# A three-helix minibinder on the surface of a bacterial terminase

The binder covers a composite surface on its target, a bacterial terminase. On one side, target helices expose leucine and phenylalanine side chains. On the other, strands present a mix of aliphatic and polar groups. Neighbouring loops supply charged residues and backbone groups available for hydrogen bonding.

Target sequence: MMALKNYTSQVSASRSISLIEDKLAHHGARQILKEYTADGRVACIAFIMHINGIELPFHLPARIEACEKVLKAKVRRPNKATYKRIHDQAERTAWKILADWVDAQMAMIELAQVDVLEVFLPYLFDRAKRQTFYQALQTQGFQKALPAFCSVTESKGGD

Starting binder sequence: MSEEEIGRAIIESFRLAIEEYEERKRAAGEPLPTASESMKPGGSEHSVSDIIDIMAPLFEKALAQ

Here is the predicted structure of the unmutated complex.
Amino acid sequence: MMALKNYTSQVSASRSISLIEDKLAHHGARQILKEYTADGRVACIAFIMHINGIELPFHLPARIEACEKVLKAKVRRPNKATYKRIHDQAERTAWKILADWVDAQMAMIELAQVDVLEVFLPYLFDRAKRQTFYQALQTQGFQKALPAFCSVTESKGGD
Amino acid sequence: MSEEEIGRAIIESFRLAIEEYEERKRAAGEPLPTASESMKPGGSEHSVSDIIDIMAPLFEKALAQ
């Protein structure tokens, strides 16, 4: 039963975010934006990539809340003093995980093992609907295109 | 279909949708969205939504095979 000790990163969120920006810019992102929460923490990195002759926007959120839940589960008797530290650790950990993931994906792209679109399509951002492609798959739109929705297209197809 | 085959169908359908979107813009004499337009109010806010709308029936066709 291995603890997730690699998730206790000491690297600041700011440093992890800078690494993500560097990797994205190196691989063709021309605009990179940071979206902030009301309390001044970075919530998401947004960027533009040139794919198939057009420019497409993407959003990469850090999963801070998910990391926080994992870290809280490891503390059986948390006191009030530890909750703030857990949240700050979760932020560092979430951004470090994302930075490591981006770094690995860029290495695979350089080795021609995956295409940029294959990596980032789930994060494609639909500004009109204010959701990512992955969110659209989960909640609307493409549910009709999944095998469970083939019955809808059958009613169209006829002979 | 396996999960791998579904994933490939999604990617291929999306690439075909981009090509069709570009053709529609060309046929209408309209420019493709740029980074500047993507960031402006009223610019290319609908480009992704339009591409996804084109993609859905292409994906359905791919699954029907």

All structures here are modelled, and every binding outcome is a prediction drawn from them, not a measurement.

The binder has 65 residues. Its first helix lies against target Ile54, Leu117 and Leu121, its short second helix meets the strands, and its third helix runs past target Leu124 and Phe133. Each trial is compared with the baseline, the best design up to that point.

## 1. Ser44→Asp and Met55→Phe

Binder Ser44 lies in a loop with no persistent target contact, while Met55, in the third helix, rests on target Phe133. The two substitutions are predicted to stabilize the complex greatly.

Asp44 makes a backbone hydrogen bond with target Arg127, and Phe55 covers target Leu137 as well as Phe133. The first helix gains contacts with target Ala145, Ala148 and Phe149, though it loses Leu56. The aromatic ring plausibly fills the hydrophobic patch better, but the credit cannot be divided between the substitutions. Both enter the baseline.

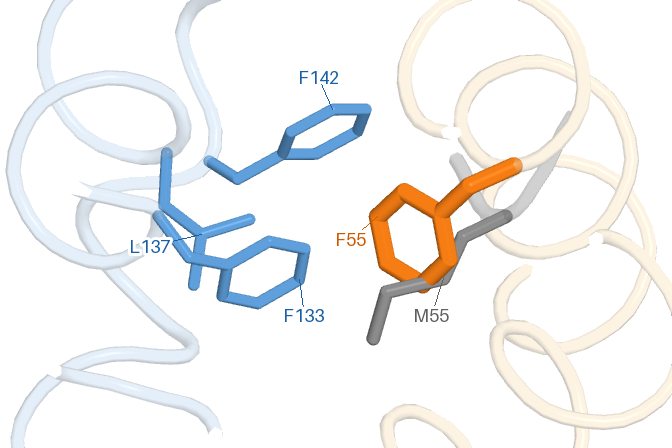
Met55→Phe beside target Phe133, Leu137 and Phe142, with the old side chain gray, the new one orange and target residues blue. In every panel, a dashed line is a polar contact in that particular model; the text follows the consensus of the predictions, so the two can differ.

## 2. Ala56→Tyr

Binder Ala56, in the third helix, touches target Phe142. Here tyrosine keeps predicted binding about steady.

Tyr56 lies against target Gln140 and hydrogen-bonds to the backbone of Ala136. These contacts may merely compensate for the one they replace, particularly as a hydroxyl must give up water to form a new hydrogen bond. The baseline keeps alanine.

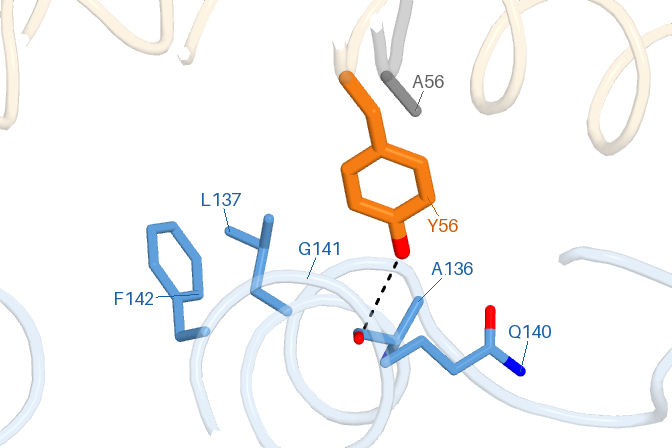
Ala56→Tyr with target Ala136, Gln140 and Phe142.

## 3. Arg15→Asn

From the first helix, binder Arg15 forms a salt bridge with target Asp115, hydrogen-bonds to Asn52 and leans on Leu117. The substitution sharply reduces predicted affinity.

The variant cannot be placed reliably on the target, so its contacts are unknown. Asparagine is short and neutral, and probably lacks both the reach and the charge to engage Asp115. Arginine stays.

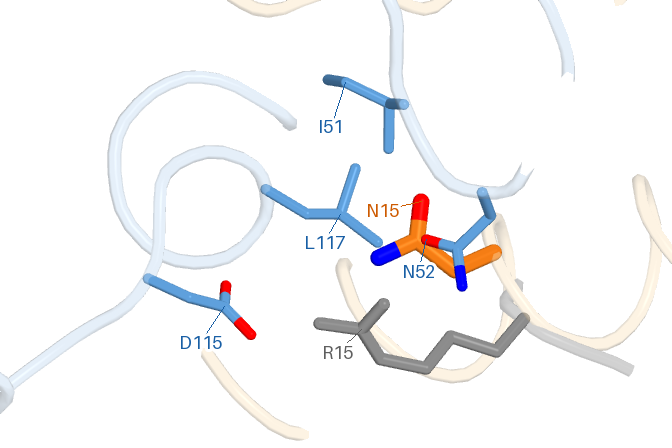
Arg15→Asn, laid onto the baseline pose, near target Asn52, Asp115 and Leu117.

## 4. Ala35→Lys

Binder Ala35, in the second helix, sits against target Ile48 and makes a backbone hydrogen bond with target Glu55. With Ala35→Lys, the modelled hold on the target loosens greatly.

No dependable binding arrangement emerges. A likely explanation is that a long, charged side chain does not fit where a methyl group lets the helix approach the strands. Alanine is retained.

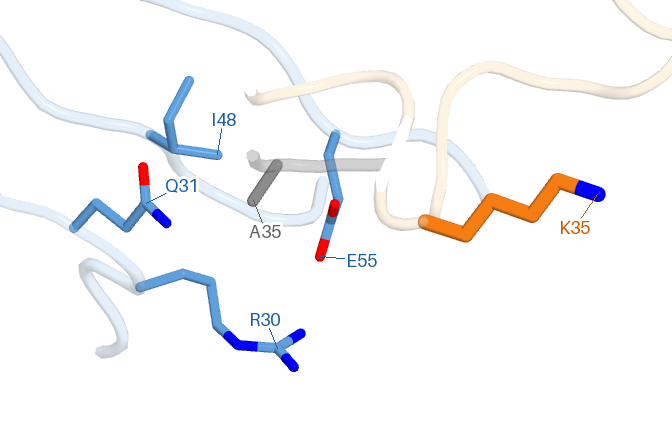
Ala35→Lys, laid onto the baseline pose, near target Gln31, Ile48 and Glu55.

## 5. Arg15→Met

This trial replaces the binder arginine that engages target Asp115, Asn52 and Leu117 with methionine. In this variant, interaction with the target is expected to be strongly disfavoured.

The binder's placement is again uncertain. Methionine can mimic the nonpolar stem of arginine but not its charged tip, so this result and the asparagine result together suggest that the positive charge matters. The baseline is unchanged.

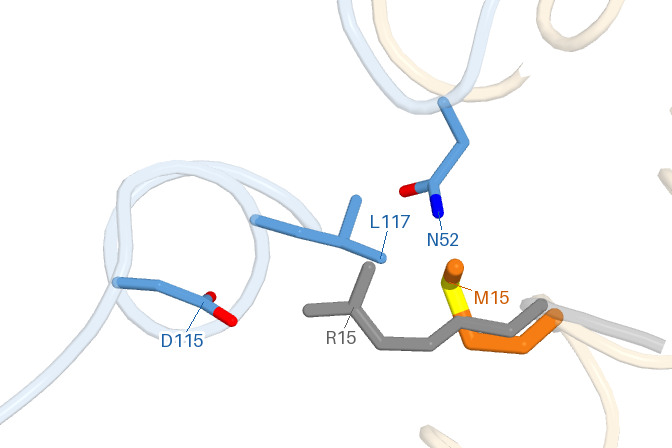
Arg15→Met, superimposed on the baseline pose, with target Asn52, Asp115 and Leu117.

## 6. Glu37→Tyr

Binder Glu37, in the second helix, only grazes target Arg127. The prediction for Glu37→Tyr is a large setback.

The variant has no trustworthy bound model, and the slight original contact does not explain so large an effect. A bulky ring might disturb the short helix or its seating, but that is conjecture. Glutamate remains.

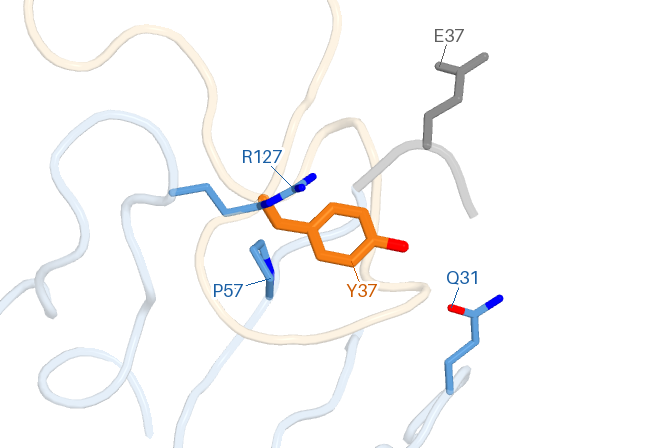
Glu37→Tyr, laid onto the baseline pose, with target Gln31, Pro57 and Arg127.

## 7. Phe55→Tyr

Binder Phe55 lies across target Phe133 and Leu137, and tyrosine adds just a hydroxyl to its ring. The computed outcome is a much less stable complex.

Tyr55 keeps Phe133 but loses Leu137, and the first helix gives up contacts with target Ala145, Ala148 and Phe149. The hydroxyl is probably hard to accommodate among hydrophobic groups, and the adjustment appears to spread to the neighbouring helix. Phenylalanine is kept.

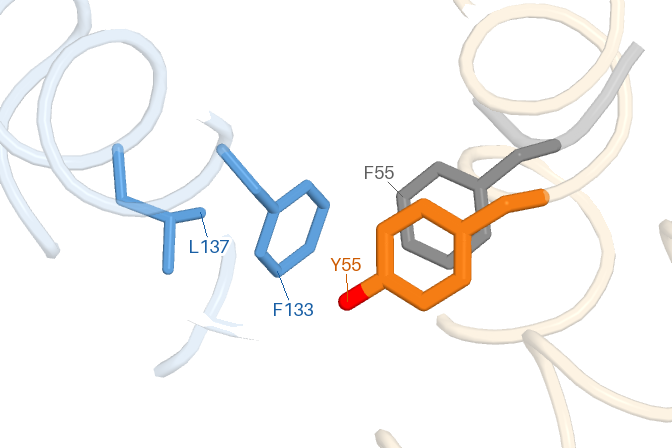
Phe55→Tyr beside target Phe133 and Leu137.

## 8. Met39→Tyr and Val48→Phe

Binder Met39, in the second helix, contacts target Leu33, Ala46 and Ile48. Binder Val48, in the third, nestles among target Pro57, Leu124, Phe125 and Asp126. Here the pair lowers predicted binding substantially.

Tyr39 reaches target Pro57 and Arg127 and hydrogen-bonds to His59. Phe48 gains target Leu56 but loses Pro57 and Leu124, while the start of the first helix loses its contacts with Ala145 and Ala148. Crowding at the valine site is plausible, as is a cost for burying the tyrosine hydroxyl, but the trial does not separate them. Neither substitution is adopted.

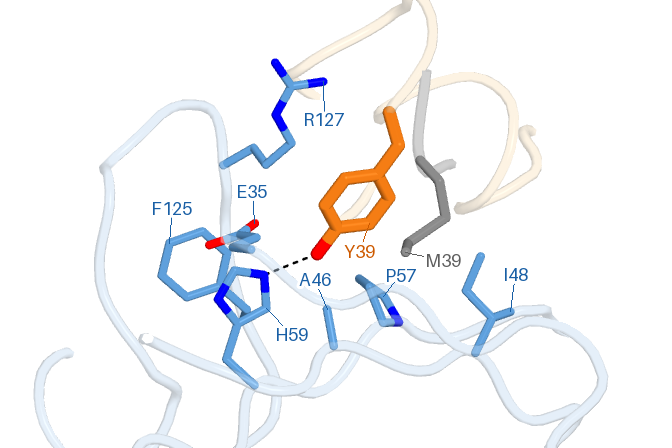
Met39→Tyr among target Ile48, Pro57, His59 and Arg127.

## 9. Ile6→Lys and Ile10→Met

In the binder's first helix, Ile6 touches target Ala145 and Ala148, and Ile10 touches target Phe133 and Phe149. The double substitution greatly reduces expected affinity.

No reliable pose is available to show new contacts. Lysine brings charge to a nonpolar patch, and methionine replaces a compact branched group with a flexible one. Either could be responsible, and both isoleucines stay.

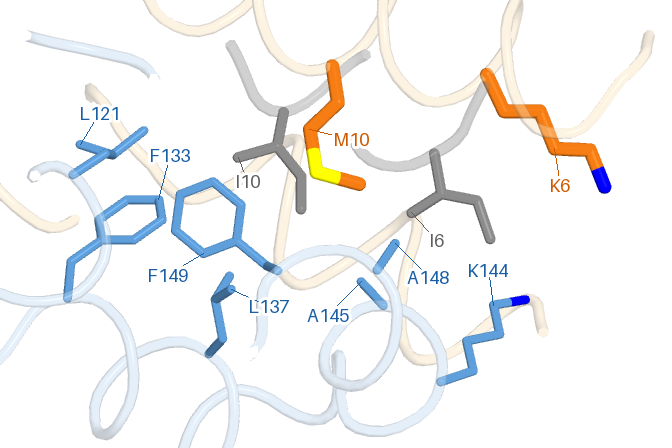
Ile6→Lys and Ile10→Met, laid onto the baseline pose, with target Phe133, Ala145, Ala148 and Phe149.

## 10. Ser38→Leu

Binder Ser38, in the second helix, makes a backbone hydrogen bond with target Arg127. With Ser38→Leu, the predicted hold on the target tightens.

Leu38 preserves that bond and adds packing against target Ile48, Glu55 and Pro57. Nearby, binder Ser36 gains a hydrogen bond to target Gln31, while binder Ala35 loses its bond to Glu55. The gain probably comes from covering strand surface that serine is too small to reach. Leu38 joins Asp44 and Phe55 in the baseline.

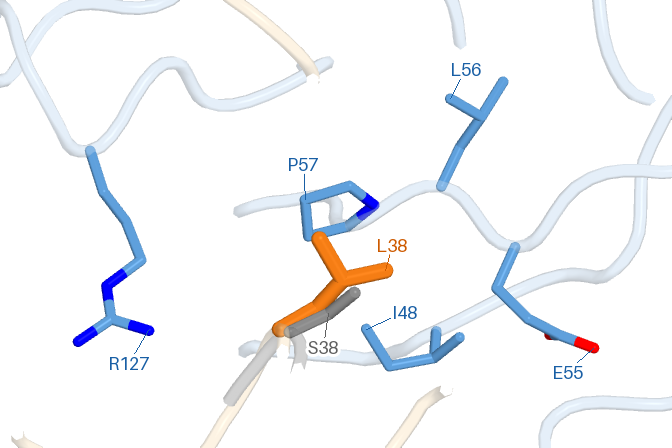
Ser38→Leu with target Ile48, Glu55, Pro57 and Arg127.

## 11. Glu22→Tyr

Late in the first helix, binder Glu22 brushes target Asn52, Gly53 and Ile54. In the tyrosine variant, interaction with the target is expected to be essentially unaffected.

Tyr22 only skims Gly53 and Ile54. At this rim position, the larger side chain apparently finds little to bury. The baseline stands.

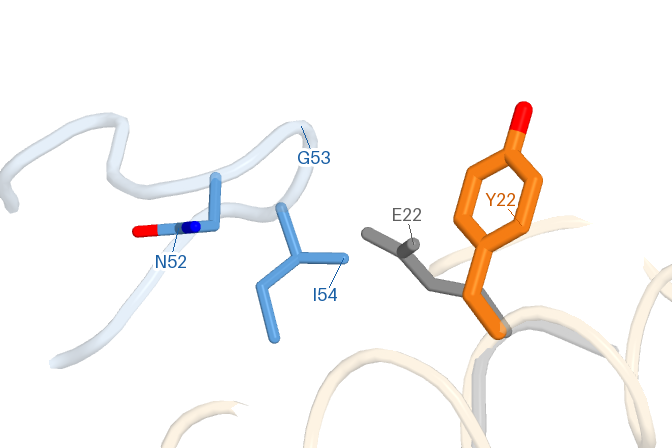
Glu22→Tyr near target Asn52, Gly53 and Ile54.

## 12. Arg15→Lys and Leu38→Asn

Binder Arg15 pairs with target Asp115 and rests on Leu117. Binder Leu38 covers target Ile48, Glu55 and Pro57 and has a backbone hydrogen bond with Arg127. Together, the substitutions amount to a major predicted setback.

Lys15 keeps both of arginine's contacts, whereas Asn38 scarcely reaches Ile48 and Arg127, and the second helix loses its contacts with target Gln31. This points to position 38 as the likelier cause, since asparagine is near leucine in shape but is polar. Neither substitution is carried forward.

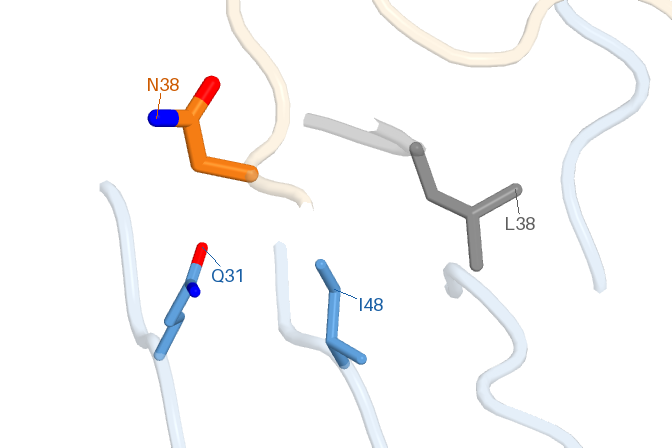
Leu38→Asn near target Gln31 and Ile48, with the baseline binder laid onto the variant's pose.

## 13. Ile10→Leu and Pro33→Ser

Binder Ile10 lies against target Phe133 and Phe149, while the binder's loop residue Pro33 makes only glancing contact with target Glu55. The pair leaves the computed stability of the complex about unchanged.

Leu10 retains both phenylalanines and adds target Leu121, and Ser33 remains marginal. Elsewhere, binder Leu38 loses target Pro57, and binder Asp44 loses its bond to Arg127. Small gains and losses may cancel. The baseline is kept.

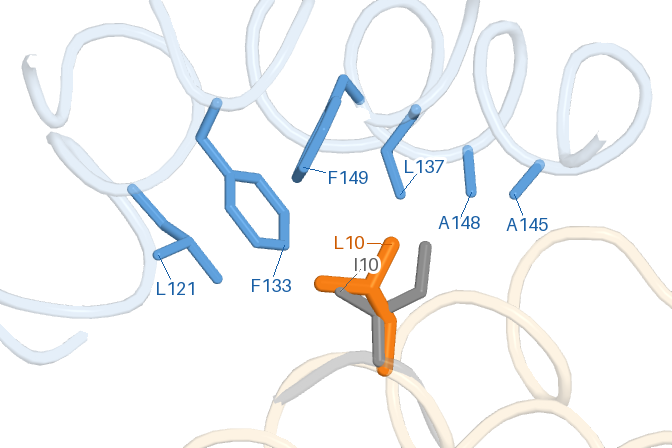
Ile10→Leu among target Leu121, Phe133 and Phe149.

## 14. Glu22→Asp

Binder Glu22 sits at the fringe of target Asn52, Gly53 and Ile54. Here shortening it to aspartate keeps modelled binding roughly steady.

Asp22 has no lasting target contact, although binder Phe14 picks up target Leu56. Taken with the tyrosine result, this suggests that position 22 contributes little. Glutamate stays.

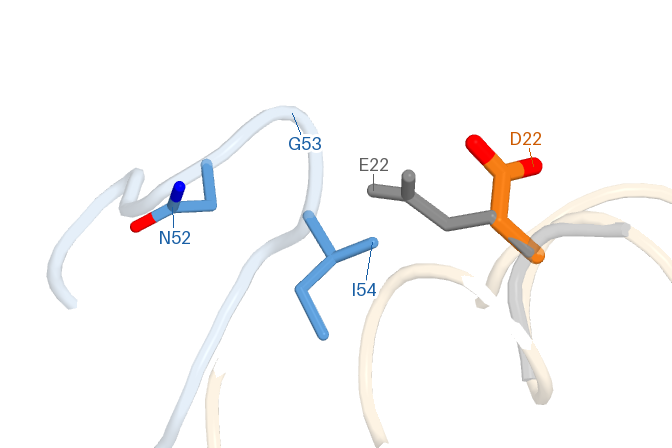
Glu22→Asp near target Asn52, Gly53 and Ile54.

## 15. Leu38→Ala and Asp53→Lys

Binder Leu38 spans target Ile48, Glu55 and Pro57, while binder Asp53, in the third helix, lightly touches target Lys129. The double substitution reduces predicted affinity.

Ala38 keeps Glu55 and the backbone bond with target Arg127 but no longer reaches Ile48 or Pro57. Lys53 finds no stable partner, and binder Ser36 loses its bond to target Gln31. Lost hydrophobic packing is the simplest reading, though the charge reversal may contribute. The baseline does not change.

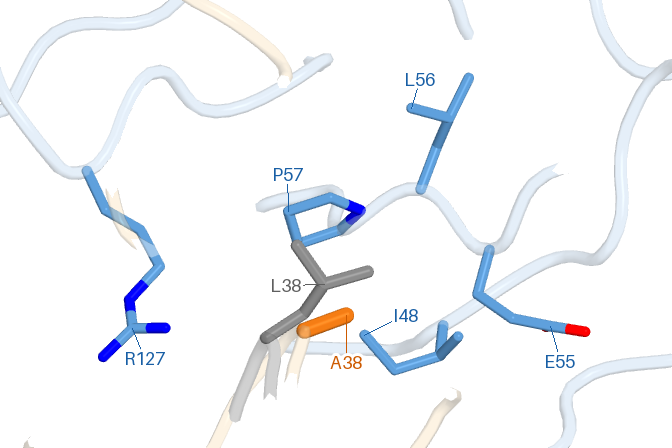
Leu38→Ala with target Ile48, Glu55, Pro57 and Arg127.

## 16. Leu38→Asp

This trial alters only binder Leu38, which lies on target Ile48, Glu55 and Pro57 and bonds with Arg127. With Leu38→Asp, the predicted hold on the target loosens greatly.

Asp38 makes no sustained contact, the binder shifts, and contacts with target Gln31 and Ala148 are lost. A carboxylate is costly to bury against nonpolar groups and may also be repelled by target Glu55. Leucine is retained.

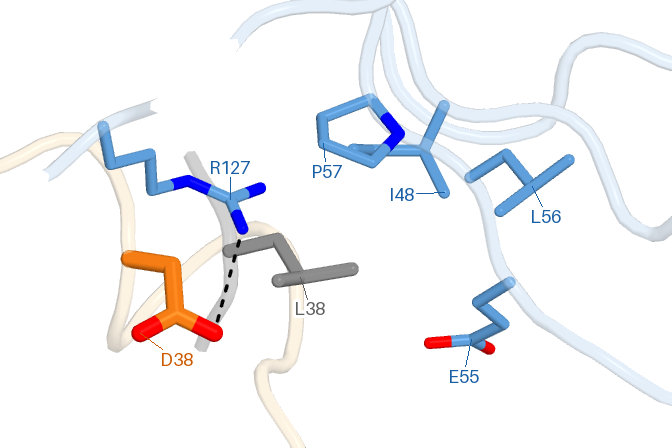
Leu38→Asp with target Ile48, Glu55, Pro57 and Arg127.

## 17. Arg15→Lys and Met39→Phe

Binder Arg15 engages target Asp115 and Leu117. In the present baseline, binder Met39 lies over target Gln31, Ile32, Ala46, Phe47 and Ile48. In this variant, the interaction is predicted to be largely unaffected.

Lys15 preserves the salt bridge and the packing, and Phe39 covers nearly the same surface, exchanging target Ile32 for Leu33. Unless opposing effects cancel, both are tolerated. That strengthens the case against Asn38 in trial 12, and suggests that a ring at position 39 does not by itself explain trial 8. The baseline stands.

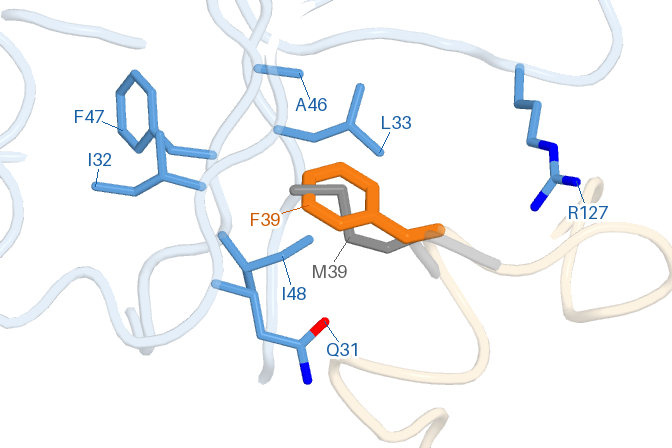
Met39→Phe over target Gln31, Leu33, Ala46, Phe47 and Ile48.

## 18. Ala56→Leu

Binder Ala56 contacts target Phe142, and leucine offers a larger nonpolar group. The prediction for Ala56→Leu is a neutral change.

Leu56 keeps Phe142 and adds target Gln140. As with tyrosine, the extra reach brings no clear benefit, perhaps because the site remains partly exposed to water. Alanine stays.

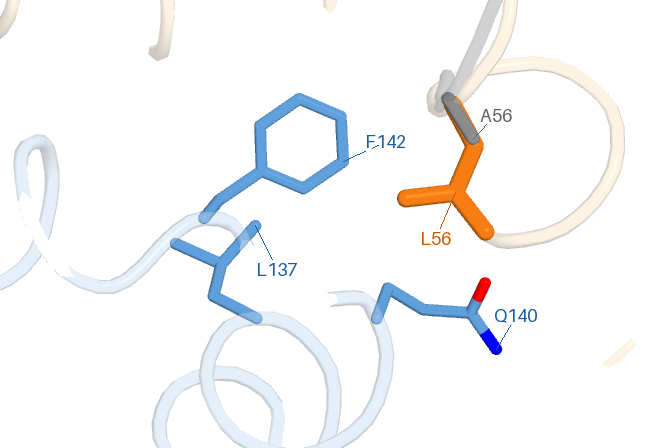
Ala56→Leu beside target Leu137, Gln140 and Phe142.

## 19. Glu37→Gln

Binder Glu37 is in marginal contact with target Arg127, and glutamine removes its charge while preserving its size. The substitution leaves the predicted stability of the complex about the same.

Gln37 touches Arg127 just as lightly. The negative charge therefore seems dispensable, and the tyrosine result in trial 6 more likely reflects bulk or shape. The baseline keeps glutamate.

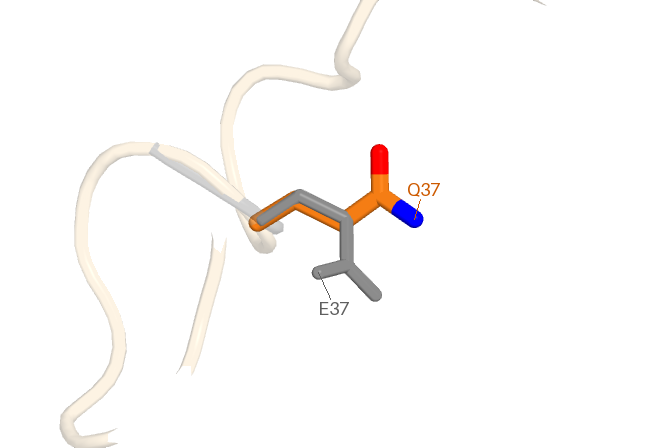
Glu37→Gln, with no target residue close enough to be drawn.

## The final design

The best design overall is the baseline set in trial 10, carrying Ser38→Leu, Ser44→Asp and Met55→Phe. It is predicted to bind far better than the starting design, and its interface is modelled with confidence.

Final binder sequence: MSEEEIGRAIIESFRLAIEEYEERKRAAGEPLPTASELMKPGGDEHSVSDIIDIFAPLFEKALAQ

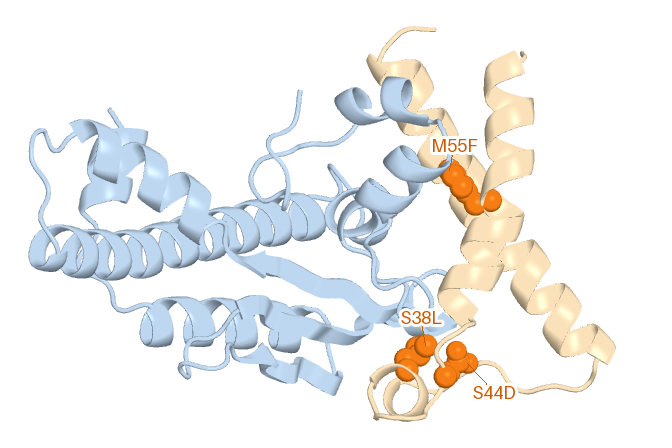
The whole final complex, with the target pale blue, the binder pale orange and side chains that differ from the start as orange spheres.

## What this target wants from a binder

On the target's helices, the predictions favour nonpolar side chains. Binder Phe55 covers target Phe133 and Leu137, where even an added hydroxyl is costly. Binder Ile6, Ile10 and Phe14 extend this hydrophobic face, and leucine appears acceptable at position 10. Position 15 calls for a long, positively charged residue facing target Asp115, either arginine or, apparently, lysine.

On the strands, the predictions favour leucine at binder position 38, small alanine at 35, and methionine or phenylalanine at 39. Along the target loop, the best model seats binder Val48 against target Leu124, Phe125 and Asp126, and links binder residues 38, 40, 44 and 45 to target Arg127 and Ala128 through backbone hydrogen bonds. The separate value of Asp44 is untested.

The predictions argue against neutral residues at binder position 15, lysine at 35, polar or acidic residues at 38, and tyrosine at 37 or 55. They also disfavour Lys6 with Met10, Tyr39 with Phe48, and Ala38 with Lys53. The substitutions tried at positions 22 and 56 make little difference. Predicted affinity seems to depend less on adding contacts than on matching the size, polarity and charge of each side chain to the surface beneath it.